# Fitting a nanobody to an acidic helical surface on a MarR regulator

This site on a MarR family transcriptional regulator from Eubacteriales is largely helical, with acidic and amide side chains interspersed among hydrophobic ones. A binder must cover the nonpolar patches while supplying partners for the polar groups it buries. All structures and outcomes here are computed, and none has been measured.

Target sequence: MKNIGKMIHVIDVKLKRKIDRLADEYNLTLIQFIAMEHIFIASKKGDVFQRDLEAALDVRRSTISNVLGILENKGYIRRESVVCDARLKKLVLTSAGESTFIEFEQRLAQDEAQDFQVFTDDEMETLLRLLKRLSETIK

Starting nanobody: EVQLVESGGGLVQAGGSLRLSCAASGSISRIYMAGWYRQAPGKQRVVVASIYGDGDTLYSNSVKGRFTISRDNAKNTVYLQMNSLKPEDTAVYYCWLLLRNANEYWGQGTQVTVSS

Computed backbone of the complex, before any changes:
């Protein structure tokens, strides 16, 4: 009998495979897309720096430097000087990066809607509430 | 069959407000995700705001603090409240609805024109 943690892991593996296949259609890797997502969301609350991505994605500095270099070369992100300290470079999505991220989110949402038809509306709302509570509790 | 009813566009002075609405009439499925997009003349269609079924929202930087997306699940309707409008907000605004039955709908677009 599998415990809840193992069930979550199995589901996560399946979802990551689907996301990775979708990212391939955009010539992006999964981690490149996740970096764009974090920059987009976190920039709503403040400036985003490379160290924030290192922490949030739990990856080595060399890995994130490579990811950001690729995204910059593709024109999806840019680096901007911070007014109070010109040595600090914040990360922002370009217009092309925002459009790509949102199109990807839209397609991912379509795929998720297809998968989650197995639930009633009430079951889906309960599932979302429980997952949000769990995610906020686990460190 | 689902019919999409879109309303609320028009002409407004800079600093003014408009409220757009978009409803999926005849649908029995609830909204899974929805969004508002806009396309200015000669530009690509871009996201303005998105809202998920749990109420989480995303806003483009260009509208943050000025626009508010919301929904009424009972009516399968999504709203975009646009405050402090600027001439650069002039565009055709499109709603996008993704229902829980995985069906997707786009609005026909509504013109928003902000004069100085």
């Amino acid at each position: 009998m599998k415990n809840i943690g193992k069930m979550i892991h199995v589901i996560d593996v399946k979802l990551k495979r689907k996301i990775d296949r979708l990212a391939d259609e955009y010539n992006l890797t999964l981690i490149q897309f996740i970096a764009m997502e974090h920059i987009f969301i976190a920039s709503k609350k403040g400036d985003v720096f490379q160290r924030d991505l290192e922490a949030a994605l739990d990856v080595r500095r060399s890995t994130i430097s490579n990811v950001l270099g690729i995204l910059e070369n593709k024109g999806y992100i840019r680096r901007e000087s911070v007014v109070c300290d010109a040595r600090l470079k914040k990360l922002v999505l370009t217009s092309a990066g925002e459009s790509t991220f949102i199109e990807f989110e839209q397609r991912l949402a379509q795929d998720e809607a297809q998968d989650f038809q197995v639930f009633t509306d009430d079951e889906m709302e309960t599932l979302l509430r429980l997952l949000k509570r769990l995610s906020e509790t686990i460190k | 069959e689902v019919q999409l009813v879109e309303s609320g566009g028009g002409l407004v002075q800079a600093g003014g407000s408009l409220r757009l609405s978009c409803a999926a009439s005849g649908s029995i499925s609830r909204i899974y995700m929805a969004g508002w997009y806009r396309q200015a003349p000669g530009k690509q269609r871009v996201v303005v705001a998105s809202i998920y079924g749990d109420g989480d929202t995303l806003y483009s930087n260009s509208v943050k603090g000025r626009f508010t997306i919301s929904r009424d699940n009972a009516k399968n309707t999504v709203y975009l409240q646009m405050n402090s409008l600027k001439p650069e907000d002039t565009a055709v605004y499109y709603c996008w609805l993704l229902l829980r039955n995985a069906n997707e709908y786009w609005g026909q677009g509504t013109q928003v024109t902000v004069s100085s």

Numbering is sequential along each chain, not an antibody scheme. Mutations are always in the nanobody, and each design is compared with the parent sequence, the best so far.

## Design 1

Asp54→Ser in CDR2 and Leu98→Ile in CDR3 together improve the modelled interface. Asp54 has no steady contact, whereas serine brushes target Leu128 and Lys132. Isoleucine keeps leucine's packing against target Ala109 and Gln110. Nearby, the binder's Arg100 gains hydrogen bonds to the target backbone at Phe116 and Phe119. Neither mutation can be credited alone, and both enter the parent sequence.

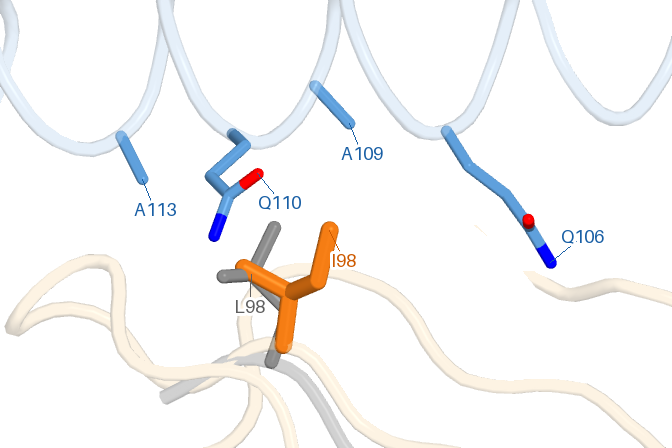
Leu98→Ile beside Ala109 and Gln110, with the old side chain gray, the new one orange and target residues blue. These views use one predicted model apiece and draw its polar contacts as dashes; the text follows the consensus of the predictions, so the two can differ.

## Design 2

With Leu58→Trp in CDR2 and Ala102→Tyr in CDR3, computed binding goes down sharply. In the parent, Leu58 rests on target Phe40, Ile41 and Phe101, and Ala102 on Ala113 and Gln114. No reliable pose emerges, perhaps because one or both rings lack room.

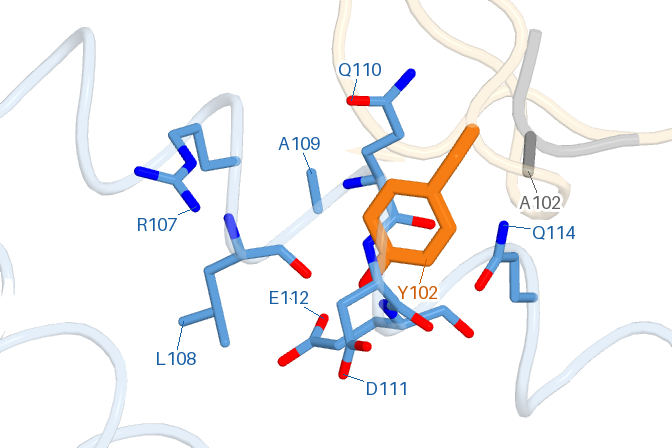
Ala102→Tyr overlaid on the parent pose, near target Gln110 and Gln114.

## Design 3

Arg30→Gly and Tyr32→Lys in CDR1, with the reversion Ile98→Leu, make a much poorer predicted binder. Its placement is uncertain. Glycine cannot keep Arg30's salt bridge to target Asp121, and lysine lacks the ring that covers Ala109, Ala113 and Phe116. Leu98 already works in the starting pose, so the CDR1 mutations are likelier causes.

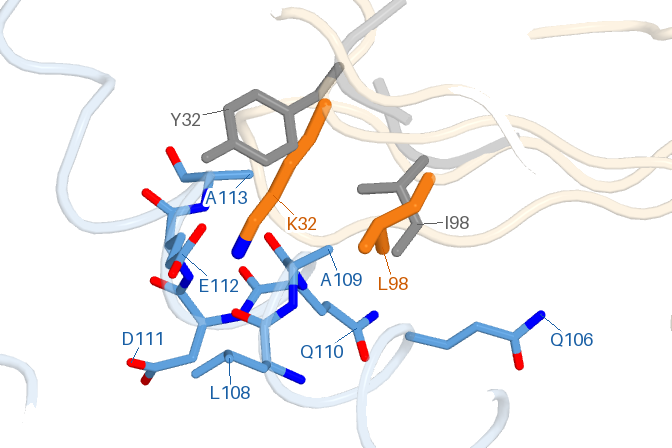
Tyr32→Lys and Ile98→Leu overlaid on the parent pose, around target Ala109, Glu112 and Ala113.

## Design 4

Combining Ser54→Asp with Arg100→Leu and Asn101→Gly in CDR3 is predicted to be severely damaging, and no dependable complex forms. In the parent, Ser54 and Asn101 only graze the target. Arg100, however, bonds to the Phe116 and Phe119 backbone, pairs with Asp121 and lies against Met124. Leucine cannot supply those polar interactions, making it the leading suspect.

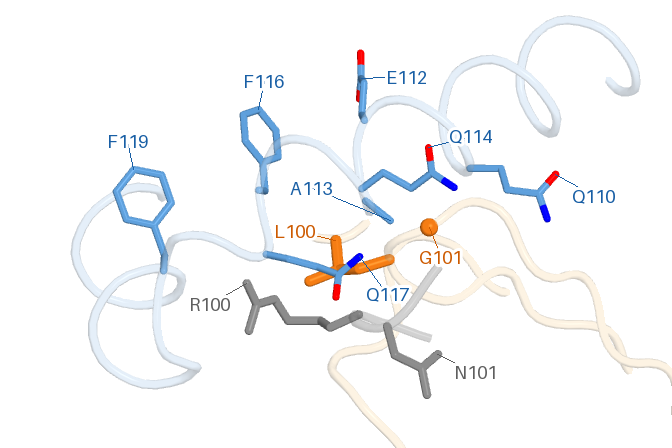
Arg100→Leu and Asn101→Gly overlaid on the parent pose, near target Phe116, Gln117 and Phe119.

## Design 5

Predicted binding is greatly reduced by Leu58→Asp, Tyr59→Trp and Ile98→His, leaving the orientation unresolved. Aspartate would bring charge to the target's hydrophobic Phe40 patch, and histidine a polar ring to Ala109. Tyr59, in CDR2, bonds to target Lys44 through its backbone, so tryptophan's effect is harder to infer.

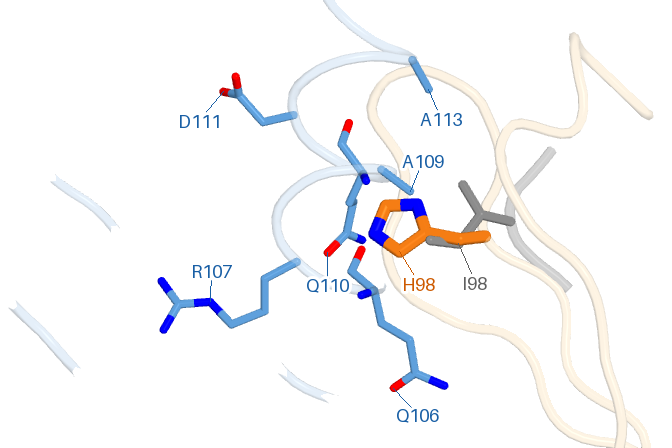
Ile98→His overlaid on the parent pose, beside target Ala109 and Gln110.

## Design 6

The modelled interface deteriorates markedly with Tyr52→Arg in CDR2, Leu58→Ile and Arg100→Ser. Arg52 replaces a hydrogen bond to target Glu105 with salt bridges to Glu105 and Glu112, while Ile58 retains only Phe40. Ser100 hydrogen-bonds to Asp121 but loses the backbone bonds and Met124 packing. The new charge pairs apparently cannot offset the losses.

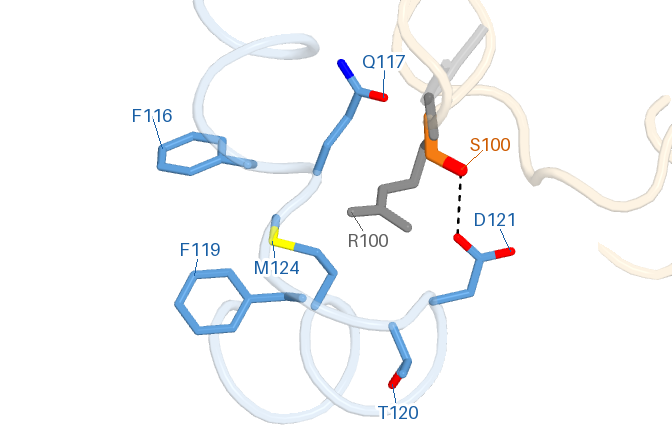
Arg100→Ser among target Phe116, Phe119, Asp121 and Met124.

## Design 7

Tyr52→Leu alone gives a poorer predicted binder. Tyrosine hydrogen-bonds to target Glu105, which leucine merely skims, and the binder's Tyr32 also loses contact with Phe116. The missing hydroxyl plausibly explains the decline, since a carboxylate is best met by a donor.

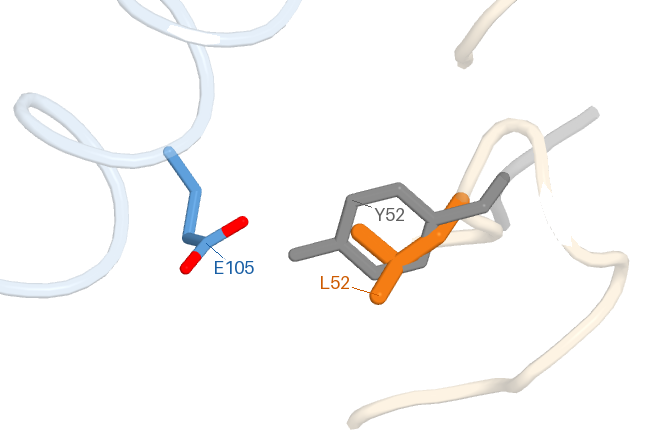
Tyr52→Leu beside target Glu105.

## Design 8

With only Arg100→Ile, computed binding goes down steeply and no credible pose remains. Isoleucine is hydrophobic enough for target Met124, but offers no charge for Asp121 and no side-chain donors for the backbone carbonyls. This isolates the importance of Arg100.

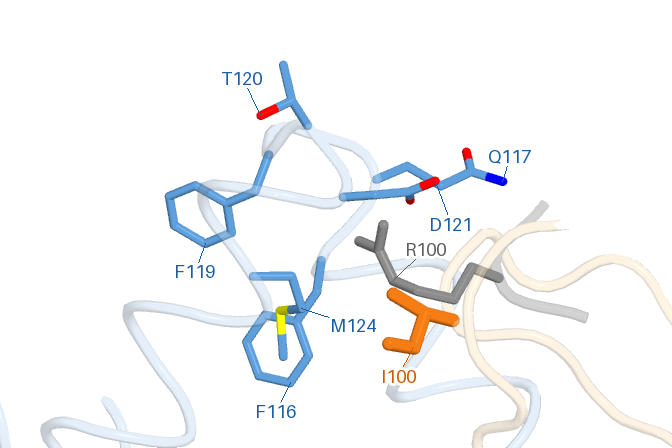
Arg100→Ile near target Phe116, Phe119, Asp121 and Met124.

## Design 9

Glu104→Gln in CDR3 is predicted to be strongly advantageous. Glutamate touches target Gln110 lightly, and glutamine is similarly loose against Gln106 and Gln110. Elsewhere, binder Met33 and Tyr52 gain packing on Glu105, and Val47 on Glu98. The local contacts hardly explain so large a gain; shedding negative charge near an acidic surface may. Gln104 joins the parent sequence.

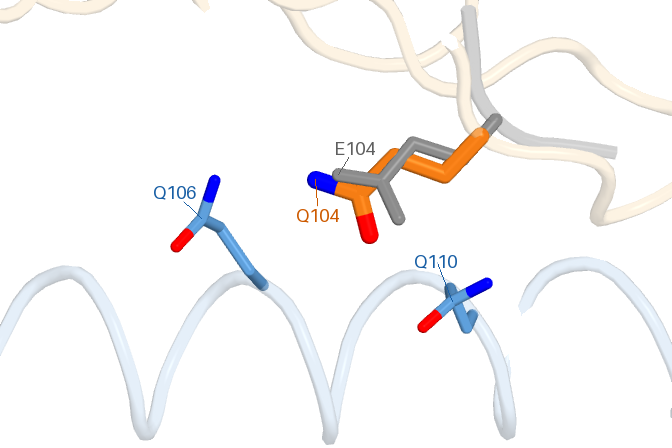
Glu104→Gln beside target Gln106 and Gln110.

## Design 10

Thr57→Glu in CDR2, Arg100→His and Gln104→Asn yield a far poorer predicted binder. Position 57 loses its backbone bond to target Lys44, while Asn104 gains a hydrogen bond to Gln110. His100 still reaches Asp121 and Met124, but without the salt bridge or the Phe119 backbone bond. That loss probably contributes, though the effects cannot be separated.

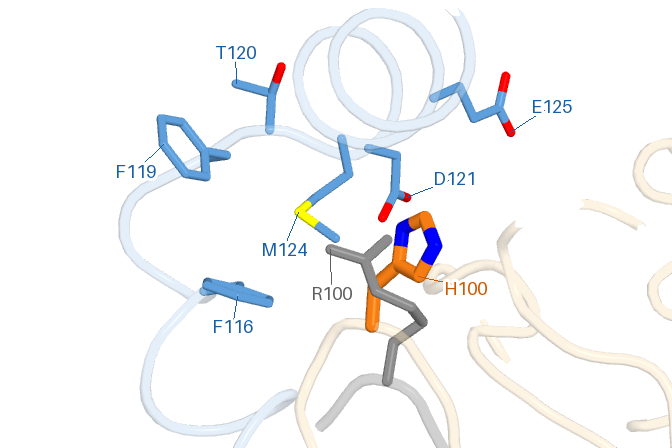
Arg100→His near target Phe119, Asp121 and Met124.

## Design 11

Predicted binding is improved by Gly53→Ser and Leu58→Val in CDR2, together with Leu99→Ala in CDR3. Ser53 adds a faint contact with target Leu128, Val58 keeps Phe40 but releases Ile41 and Phe101, and Ala99 grazes Ala113 as leucine does. Binder Lys64 gains a hydrogen bond to Ser43, and Ile98 regains packing on Ala109. Smaller side chains may ease the fit, but no mutation is isolated. All three carry forward.

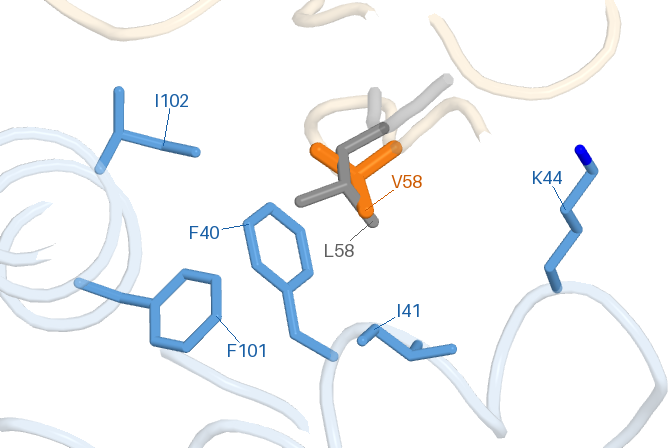
Leu58→Val beside target Phe40, Ile41 and Phe101.

## Design 12

Ser53→Met with Asn101→Thr is predicted to be tolerated, with essentially no change. Methionine exchanges a light touch on target Leu128 for packing on Met124. Position 101 bonds to Gln117 through its backbone either way, which may explain its flexibility. The parent sequence stays.

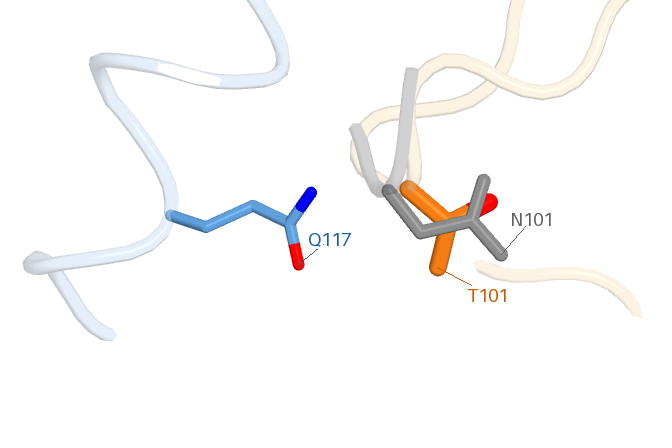
Asn101→Thr beside target Gln117.

## Design 13

Three CDR3 mutations, Trp96→Gln, Arg100→Ser and Ala102→Asn, greatly reduce predicted binding. The nanobody cannot be placed with confidence. The ring covering target Gln106 is gone, and a larger polar group replaces the methyl against Ala113. Losing Arg100 could suffice, so the other positions remain hard to judge.

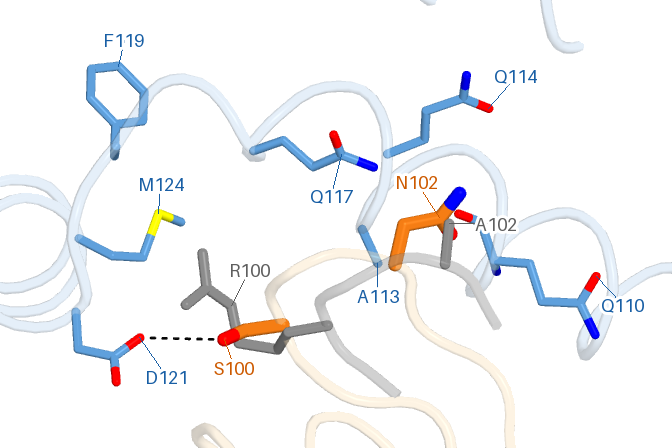
Arg100→Ser and Ala102→Asn near target Ala113, Gln114, Asp121 and Met124.

## Design 14

Under Arg100→Thr alone, the modelled interface deteriorates severely. Threonine hydrogen-bonds to target Asp121 but abandons the backbone carbonyls and Met124. Binder Arg30 also shifts its salt bridge from Asp121 to Asp122. A short donor seems unable to replace arginine's reach and charge.

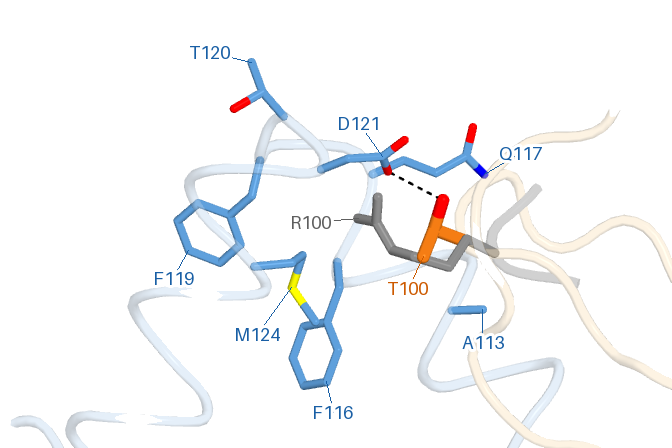
Arg100→Thr near target Phe116, Phe119, Asp121 and Met124.

## Design 15

Tyr32→Thr and Ala102→Pro are predicted to be highly damaging together, and no convincing arrangement appears. Threonine is probably too short to preserve tyrosine's broad packing and hydrogen bond to target Glu112. Proline lacks an amide hydrogen and could disrupt Ala102's backbone bond to Gln110.

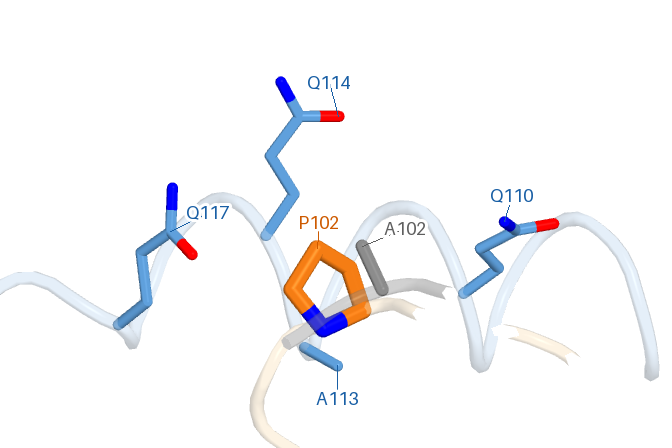
Ala102→Pro beside target Gln110, Ala113 and Gln114.

## Design 16

Computed binding goes down substantially with Tyr52→His and Arg100→Tyr. His52 loses tyrosine's hold on target Glu105. Tyr100 lies against Asp121, Met124 and Leu128 and hydrogen-bonds to Glu125, but forfeits the salt bridge and backbone bonds. Its extra packing apparently does not compensate.

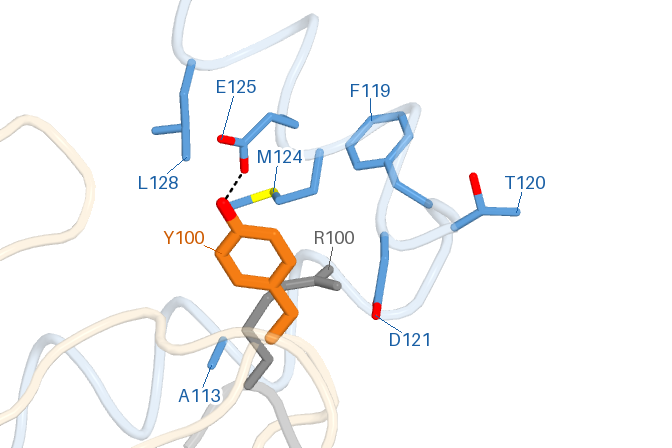
Arg100→Tyr among target Asp121, Met124, Glu125 and Leu128.

## What this target asks of a binder

Design 11 is the best overall, a far better predicted binder than the start, with a confidently modelled interface. It carries Gly53→Ser, Asp54→Ser, Leu58→Val, Leu98→Ile, Leu99→Ala and Glu104→Gln.

Final sequence: EVQLVESGGGLVQAGGSLRLSCAASGSISRIYMAGWYRQAPGKQRVVVASIYSSGDTVYSNSVKGRFTISRDNAKNTVYLQMNSLKPEDTAVYYCWLIARNANQYWGQGTQVTVSS

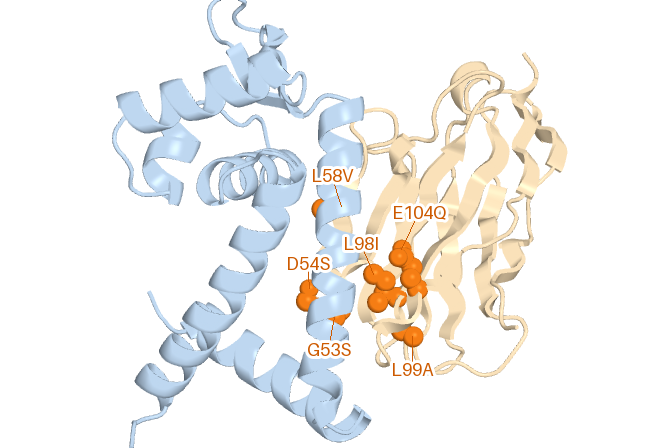
The final complex, with the target pale blue, the binder pale orange and mutated side chains as orange spheres.

The predictions most clearly favor arginine at binder position 100, linking target Asp121, Met124 and the Phe116 and Phe119 backbone. They also favor tyrosine at 52 to meet Glu105, and neutral glutamine over glutamate at 104.

Support is less direct where mutations come in groups. There the models favor Arg30 against target Asp121 and Glu125, Tyr32 across Ala109 to Phe116, and Trp96 over Gln106. They suggest modest aliphatic side chains at 58 for Phe40 and at 98 for Ala109, with alanine at 102 against Ala113. Positions 53 and 101 appear more permissive.

The predictions argue against replacing Arg100 or Tyr52 and, more tentatively, against adding negative charge, removing the Tyr32 ring, or crowding positions 58 and 102.